A methionine sits on a helix of our target, the YvlB N-terminal domain-containing protein from Oceanobacillus, with side chains from two binder helices gathered around it. It belongs to a broad hydrophobic site that spans helices and strands and is edged with charged residues.

The target sequence: MREDIRKIIESVKQGNLDVDEASQLIEALKTEPKSNNTADYLKKSLRIDIESATREDVHVKIPIKMVKTMLKLGSNLMDKIPASVHYSSEIDMNVVIHAIDNEIEGTIIEVDSNKGDVIVISIK

Our starting design, a three-helix minibinder of 77 residues: DDGEALFLLFILMYIFFERLQRRDIDGSRELERAFERLERAVDAADDDDEDAEEEVVDLAAEFFSKVMRYLRRRRRQ

A model of the two together, with the target as the first chain:
Amino acid sequence: MREDIRKIIESVKQGNLDVDEASQLIEALKTEPKSNNTADYLKKSLRIDIESATREDVHVKIPIKMVKTMLKLGSNLMDKIPASVHYSSEIDMNVVIHAIDNEIEGTIIEVDSNKGDVIVISIK
Amino acid sequence: DDGEALFLLFILMYIFFERLQRRDIDGSRELERAFERLERAVDAADDDDEDAEEEVVDLAAEFFSKVMRYLRRRRRQ
């Protein structure tokens, strides 16, 4: 069994990932190969591309090392900042988090928002 | 979960910071310096180096606080 699929199944068994989230992540695996080199994966970036007919486009790259470091140290950071900012999102960020945990690259999420925006999240 | 909530907050702050750099160069200068310090600290941090990890946490909190302060000022105007 592919190691990346096994990690997803274990996450579901542990209650950390629901069936719909797991399905999205497995679908992403069908379209992109997994990186076999962890050091090379840390050099990649999480990319967020939002194209909007009515607002400015967004094109953001965040180094994977930065993302993983923030995830690792997140509880320590929460002790030092005020109450979290409330944000409502059409994107299930758990899919992205689990893709990073399984070192998946390529297009992770592609969604059309109900406001006519196209949102693409990828790791390249 | 606290880790997931913080990850979402970090992503939102990073998107906001990128947009701010495009629109308000003076307002973004302090945020750019704070982000660059954070970026260097993350690049330098080895696994299990508690001093390096503590510095990353301190600089991340500073960056988030500066972003939040900027947002509060804009909402009052």

Every structure and every change in binding described here is computed, not measured. Each mutant is made from the best design so far and compared with it, and mutations are always in the binder.

True or false: E to D at position 4, V to N at position 42 and F to W at position 64 together strengthen binding? E4 grazes the target's N94 and I97, V42 rests on its K65, M66 and T69, and F64 meets its I81.

Result: False; predicted binding gets weaker. No reliable pose emerges. A polar side chain at 42 or a larger ring at 64 may fit poorly, but their effects cannot be separated.

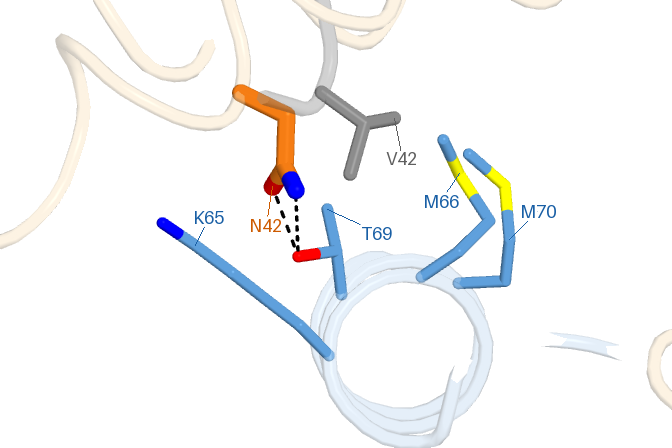
V to N at position 42, with the old side chain gray, the new one orange, and target K65, M66, T69 and M70 blue. These views use one predicted model apiece and draw its polar contacts as dashes; the text counts only contacts that most of the models share.

Does A to R at position 60 make this a weaker binder? A60, in helix 3, nestles against target M70 and L77.

Result: Yes, it is predicted to be weaker, and its placement is uncertain. A long, charged side chain probably cannot fit this small hydrophobic space.

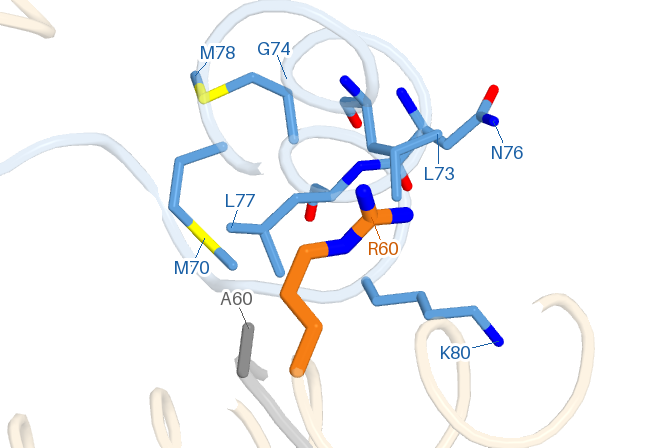
A to R at position 60, overlaid on the earlier pose, near target M70, L73 and L77.

Does E to A at position 4, where glutamate only brushes target N94 and I97, sacrifice binding strength?

Result: No, predicted strength is preserved. Alanine also skims those residues, along with target M93, suggesting that the glutamate contributes little. Ties are not carried forward.

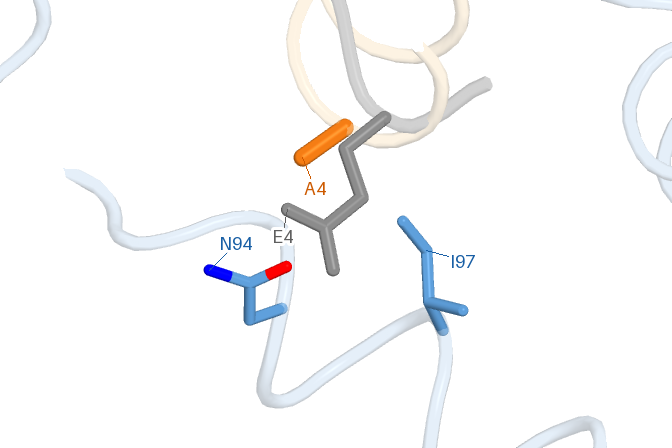
E to A at position 4, beside target N94 and I97.

We want a binder at least as good as the best design so far. Does combining L to M at position 6, D to N at position 47 and V to A at position 56 clear that bar? L6 lies on target G74, L77 and M78, D47 just reaches target K72, and V56 touches target L73.

Result: No, it is predicted to fall short. Without a dependable pose, reduced packing at 56 or a poor fit at 6 remains a guess.

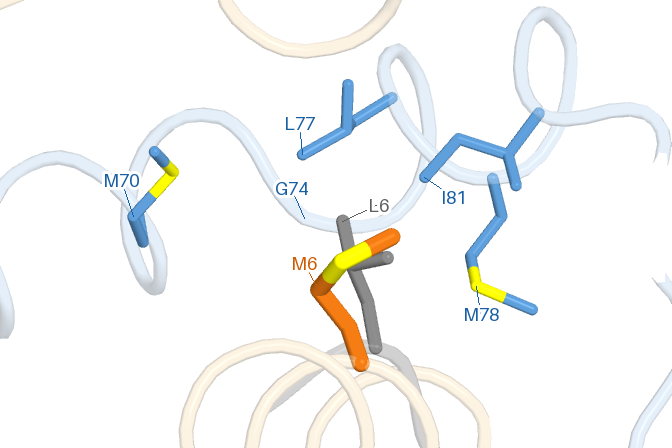
L to M at position 6, near target G74, L77 and M78.

Consider L to M at position 38, where leucine in helix 2 touches target M66: better binder, worse binder, or equivalent?

Result: Equivalent, as modelled. Methionine contacts target M70 instead, apparently trading one hydrophobic contact for another.

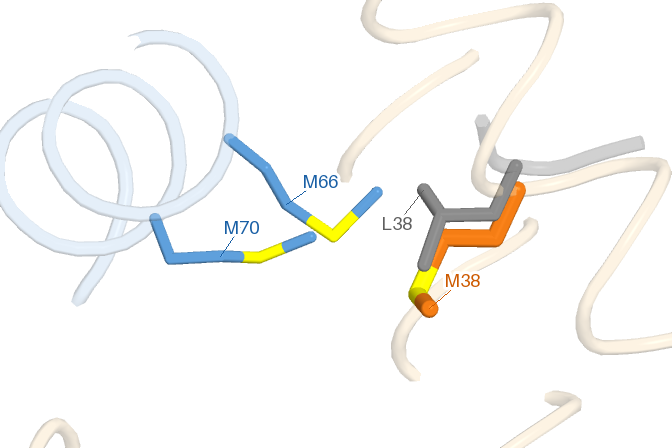
L to M at position 38, with target M66 and M70.

Can you tell me whether I to L at position 11 improves affinity? I11 reaches from helix 1 to I48 on a target strand.

Result: No, predicted affinity is steady. Leucine keeps no consistent target contact, so that contact alone seems dispensable.

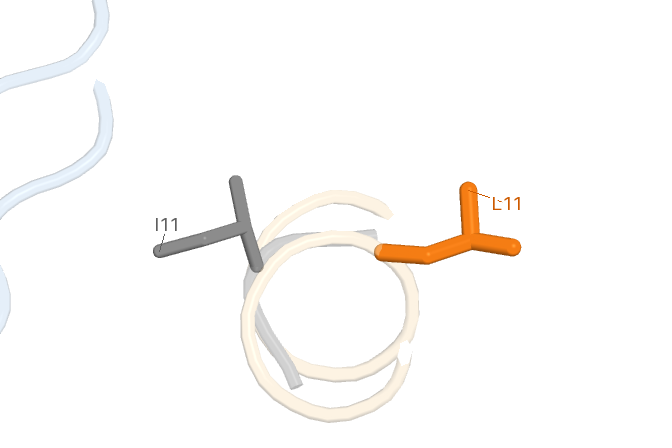
I to L at position 11, with the old binder overlaid on the new pose and no target residue near enough to draw.

True or false: E to I at position 39, V to Y at position 57 and R to H at position 72 strengthen binding? E39 touches target M66, V57 sits among target L73, N76 and K80, and R72 has no regular target partner.

Result: False; computed binding weakens. The pose is unresolved, though tyrosine may be too bulky for the valine's place.

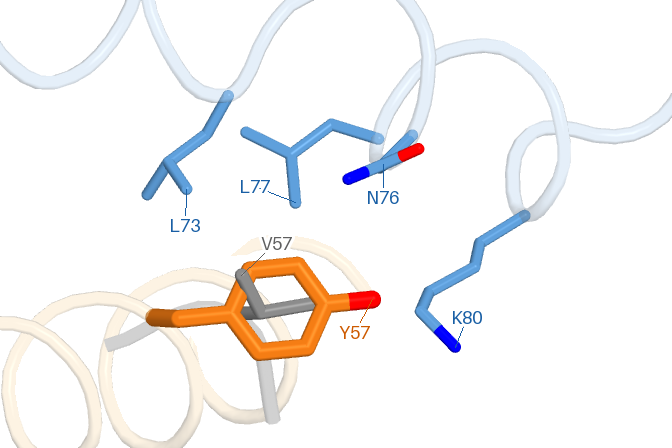
V to Y at position 57, among target L73, N76, L77 and K80.

Do E to N at position 4, Y to F at position 14 and A to K at position 60 weaken binding? E4 grazes target N94 and I97, and A60 meets target M70 and L77. Y14 lies along target V60, K61 and I62, hydrogen bonding to the K61 backbone.

Result: Yes, predicted binding is far weaker, with no trustworthy pose. A long positive side chain at 60 is again suspect, and losing the tyrosine hydroxyl may add to the cost.

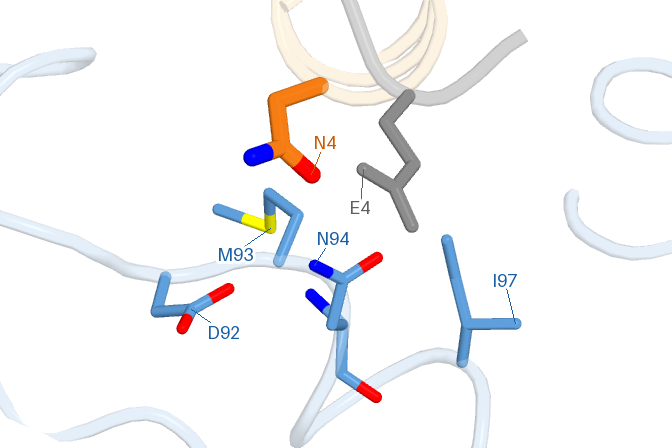
E to N at position 4, near target M93, N94 and I97.

Do I to V at position 11, R to K at position 19 and E to R at position 53 sacrifice strength? I11 touches target I48, and R19 target V58. E53 leans on target L73 and forms a salt bridge with target K72.

Result: Yes, predicted strength is lost. The binder cannot be placed reliably, but reversing the charge beside target K72 plausibly turns attraction into repulsion.

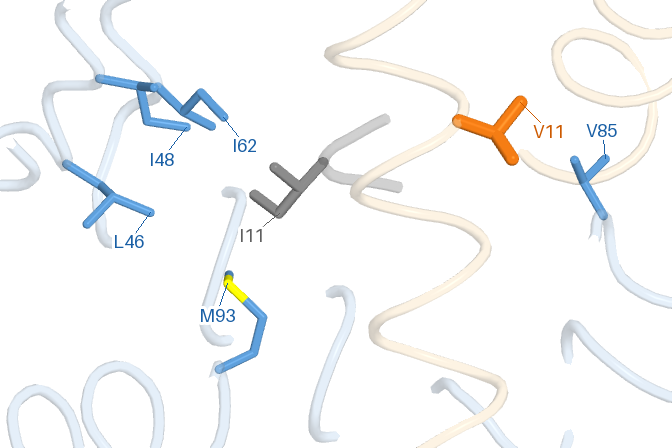
I to V at position 11, overlaid on the earlier pose, near target I48, I62 and M93.

Does a mutant with L to A at position 8, L to R at position 12 and Y to R at position 14 at least match the best design so far? L8 touches target M93, L12 target Y87, and Y14 the target strand from V60 to I62.

Result: Yes, and it is predicted to surpass it, so all three mutations are kept. A8 only grazes target M93, R12 retains target Y87, and R14 rests on target V60 and I62 without tyrosine's hydrogen bond. Arginine can pack with its stem while its charge stays in water, but the contacts do not explain the gain.

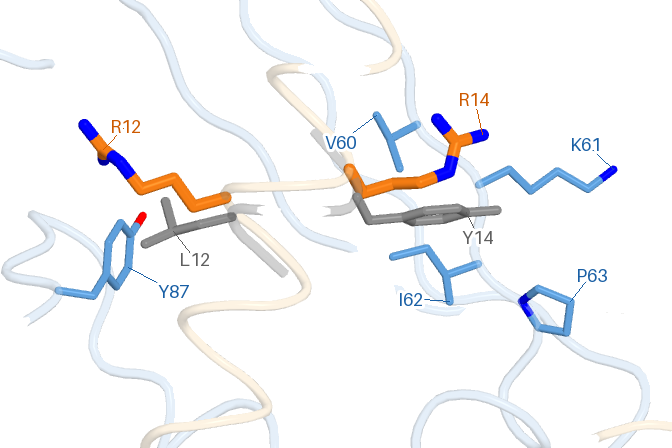
Y to R at position 14 and L to R at position 12, with target V60, I62 and Y87.

Evaluate F to L at position 35, E to Q at position 39 and F to S at position 64: better, worse, or equivalent? F35 and E39 touch target M66, while F64 covers target L77 and I81.

Result: Equivalent in the prediction. L35 loses steady contact, Q39 touches target P63 and M66, and S64 retains target I81. Restored polar contacts, from binder R14 and R23 to target K61 and E56 respectively, may offset the lost packing.

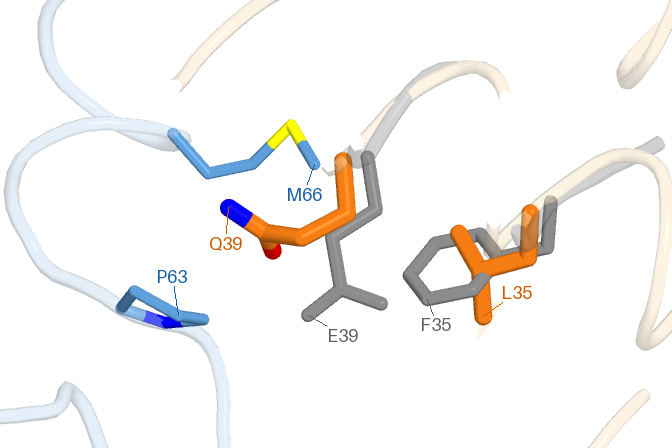
E to Q at position 39 and F to L at position 35, with target P63 and M66.

Would you say that F to L at position 7 improves affinity? F7 sits among target L46, V67, L71, M93, V96 and I97.

Result: Yes, predicted affinity improves, and the mutation stays. L7 touches only target V67, L71 and M93, but binder E4 and A8 now settle against target M93, and binder L9 against target I81. The smaller side chain may let helix 1 seat better.

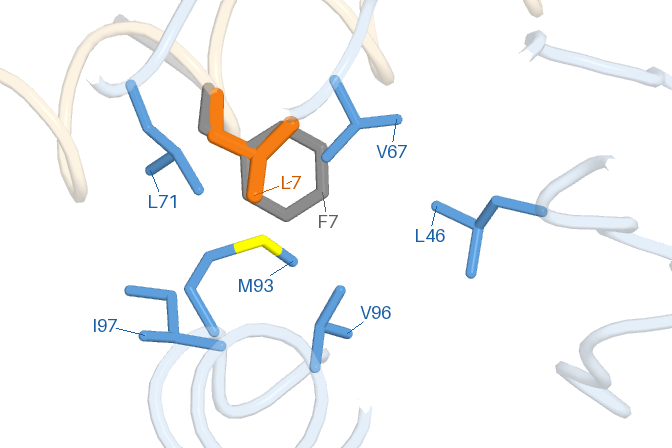
F to L at position 7, among target V67, L71, M93 and V96.

True or false: F to Y at position 35, where the ring rests on target M66, strengthens binding?

Result: True, modelled binding improves, and tyrosine is carried forward. It still touches target M66, now joined by binder L38, while binder D2 and L6 gain contacts with target G74 and L73. Binder E53 loses its salt bridge. The hydroxyl has no evident target partner, so a small repositioning may be responsible.

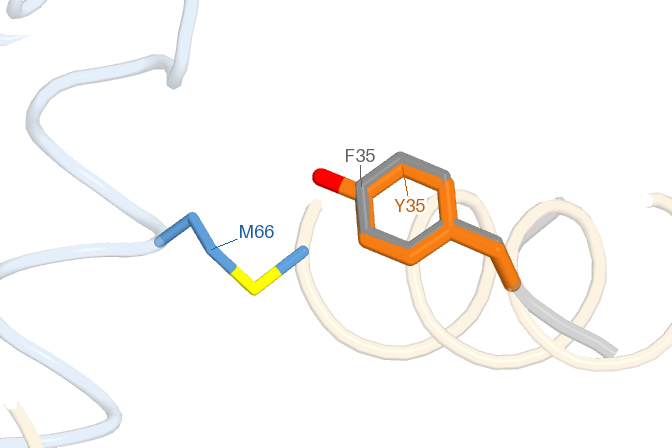
F to Y at position 35, beside target M66.

Do G to A at position 3, L to A at position 6 and F to E at position 16 make a weaker binder? G3 skims target M70, L71 and G74, L6 contacts target M70, L73, G74, L77 and M78, and F16 has no lasting target contact.

Result: No, a stronger one is predicted, and it becomes the best design so far. A3 meets target L71, A6 keeps target G74 and M78, and E16 forms a salt bridge with target R55. Binder D2 gains a hydrogen bond to target S75. Alanines may let the helices nest more closely, though no single mutation can take the credit.

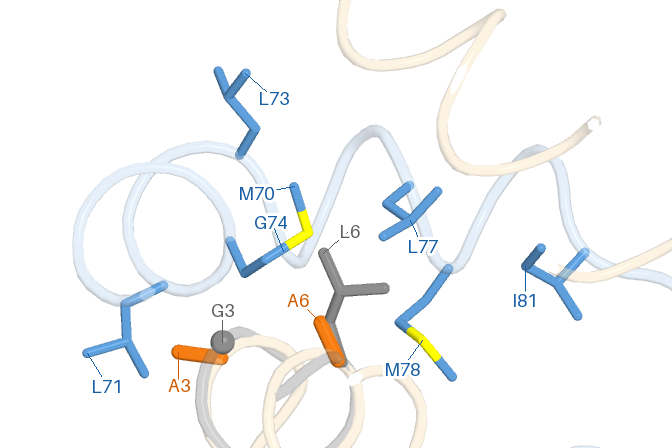
L to A at position 6 and G to A at position 3, with target L71, G74 and M78.

Do D to L at position 2, R to L at position 14 and E to T at position 53 sacrifice strength? D2 hydrogen bonds to target S75 and touches target M78, and R14 lies on target V60 and I62. E53 touches target L73 and is again paired with target K72.

Result: Yes, computed strength drops. The new side chains keep the packing partners, but the hydrogen bond and salt bridge disappear, which probably contributes to the loss.

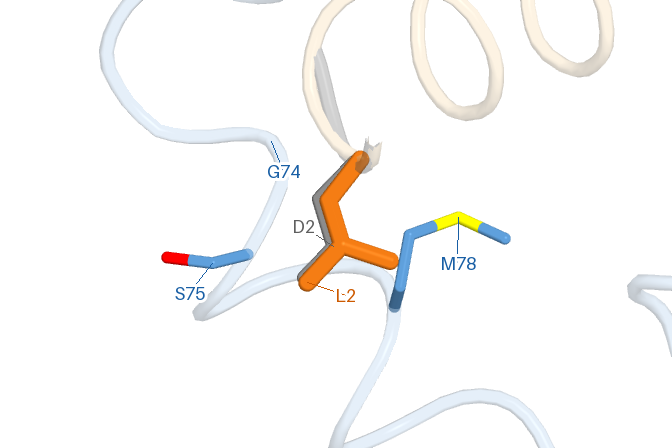
D to L at position 2, near target G74, S75 and M78.

Does I to V at position 15, where isoleucine touches target I50 and V58, give a binder at least as good as the best design so far?

Result: Yes, it is predicted to match it. Valine reaches the same partners, so the extra methyl group seems unimportant.

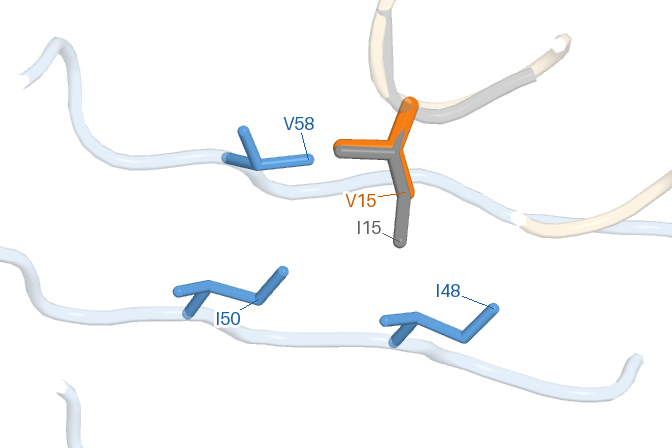
I to V at position 15, with target I48, I50 and V58.

Weigh E to L at position 16, D to N at position 47 and R to F at position 74: better, worse, or equivalent? E16 pairs with target R55, binder R74 puts a like charge near that same arginine, and D47 brushes target K72.

Result: Equivalent, as computed. L16 and F74 make no stable target contact, and N47 still only brushes target K72. Removing an attraction and a repulsion together may cancel out.

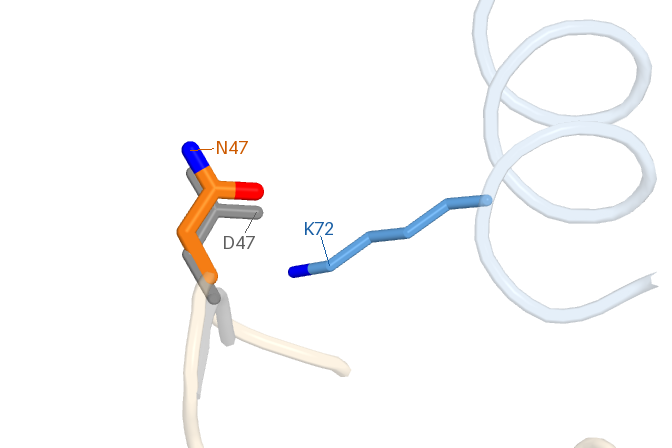
D to N at position 47, near target K72.

Can you say whether L to M at position 9, I to V at position 15 and L to V at position 71 improve affinity? L9 touches target I81, I15 meets target I50 and V58, and binder L71 has no persistent target contact.

Result: No, predicted affinity holds steady. M9 shifts to target M78, V85 and H86, V15 keeps its partners, and V71 gains none. The new packing seems worth about as much as the old.

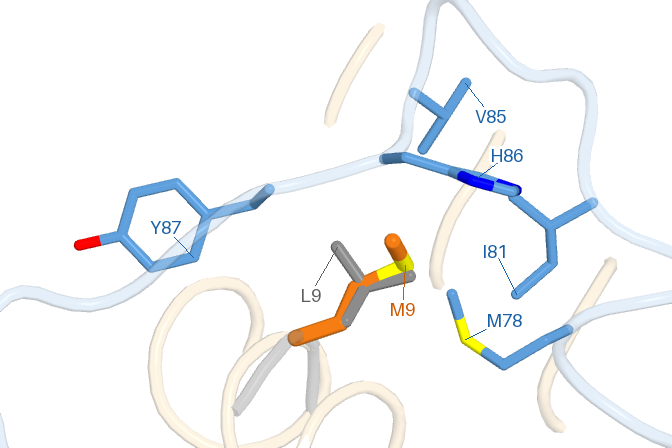
L to M at position 9, with target M78, I81, V85 and H86.

True or false: L to M at position 9 and I to V at position 15 strengthen binding when joined by A to L at position 45? L9 and I15 have the partners just described, and A45, in a loop, grazes target K65.

Result: False; predicted binding is essentially unchanged. M9 touches target V85 and Y87, and V15 holds its contacts. L45 makes a backbone hydrogen bond to target K65, apparently without net benefit.

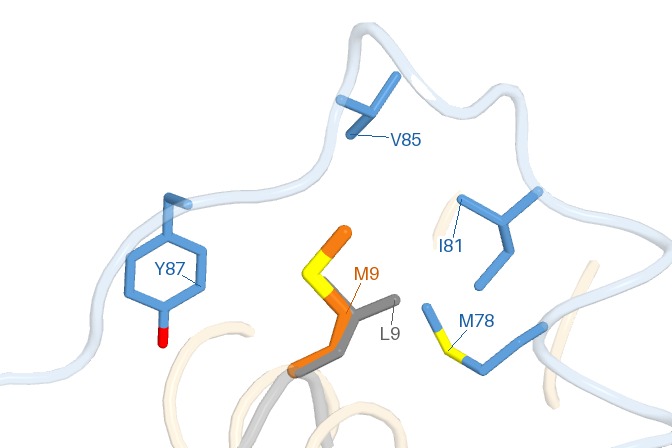
L to M at position 9, with target M78, I81, V85 and Y87.

The best design overall carries A3, A6, L7, A8, R12, R14, E16 and Y35. It is predicted to bind far better than the start, with a confidently modelled interface.

Its sequence: DDAEAALALFIRMRIEFERLQRRDIDGSRELERAYERLERAVDAADDDDEDAEEEVVDLAAEFFSKVMRYLRRRRRQ

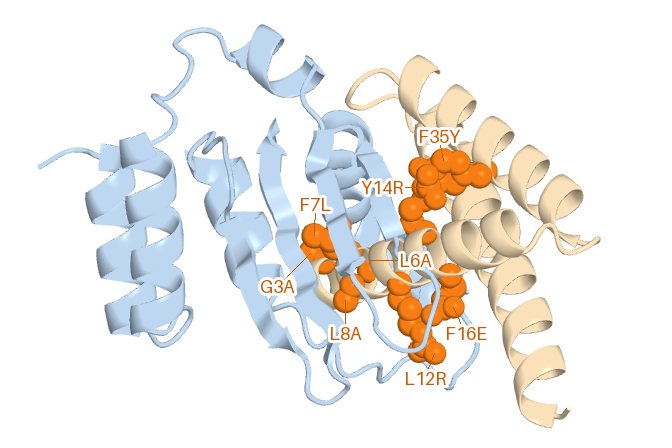
The whole final complex, with the target pale blue, the binder pale orange, and side chains that differ from the start as orange spheres.

What, then, does this target want? The predictions favor a helix 1 whose hydrophobic face fits without excess bulk. Leucine beats phenylalanine at position 7, against target V67, L71 and M93. Alanines at 3, 6 and 8 and arginines at 12 and 14 also feature, though their support comes only from combined mutations. Binder F10, never varied, lies against target I62, M66 and M70, while positions 9, 11 and 15 tolerate similar hydrophobic replacements.

In helix 2, tyrosine is favored over phenylalanine at 35, although its direct contact does not persist in the final design, and binder L38 and V42 cover target M66. Helix 3 offers compact hydrophobic side chains at 56, 57 and 60 to target L73 and L77. Around the rim, the favored design has polar partners: binder D2 for target S75, E16 for target R55, R23 for target E56, E53 for target K72 and D58 for target K80.

The predictions argue most clearly against a long, positive side chain at position 60. More tentatively, since these mutations came in groups, they discourage larger rings at 57 or 64, a polar replacement at 42, and giving up the acidic side chains at 2 and 53.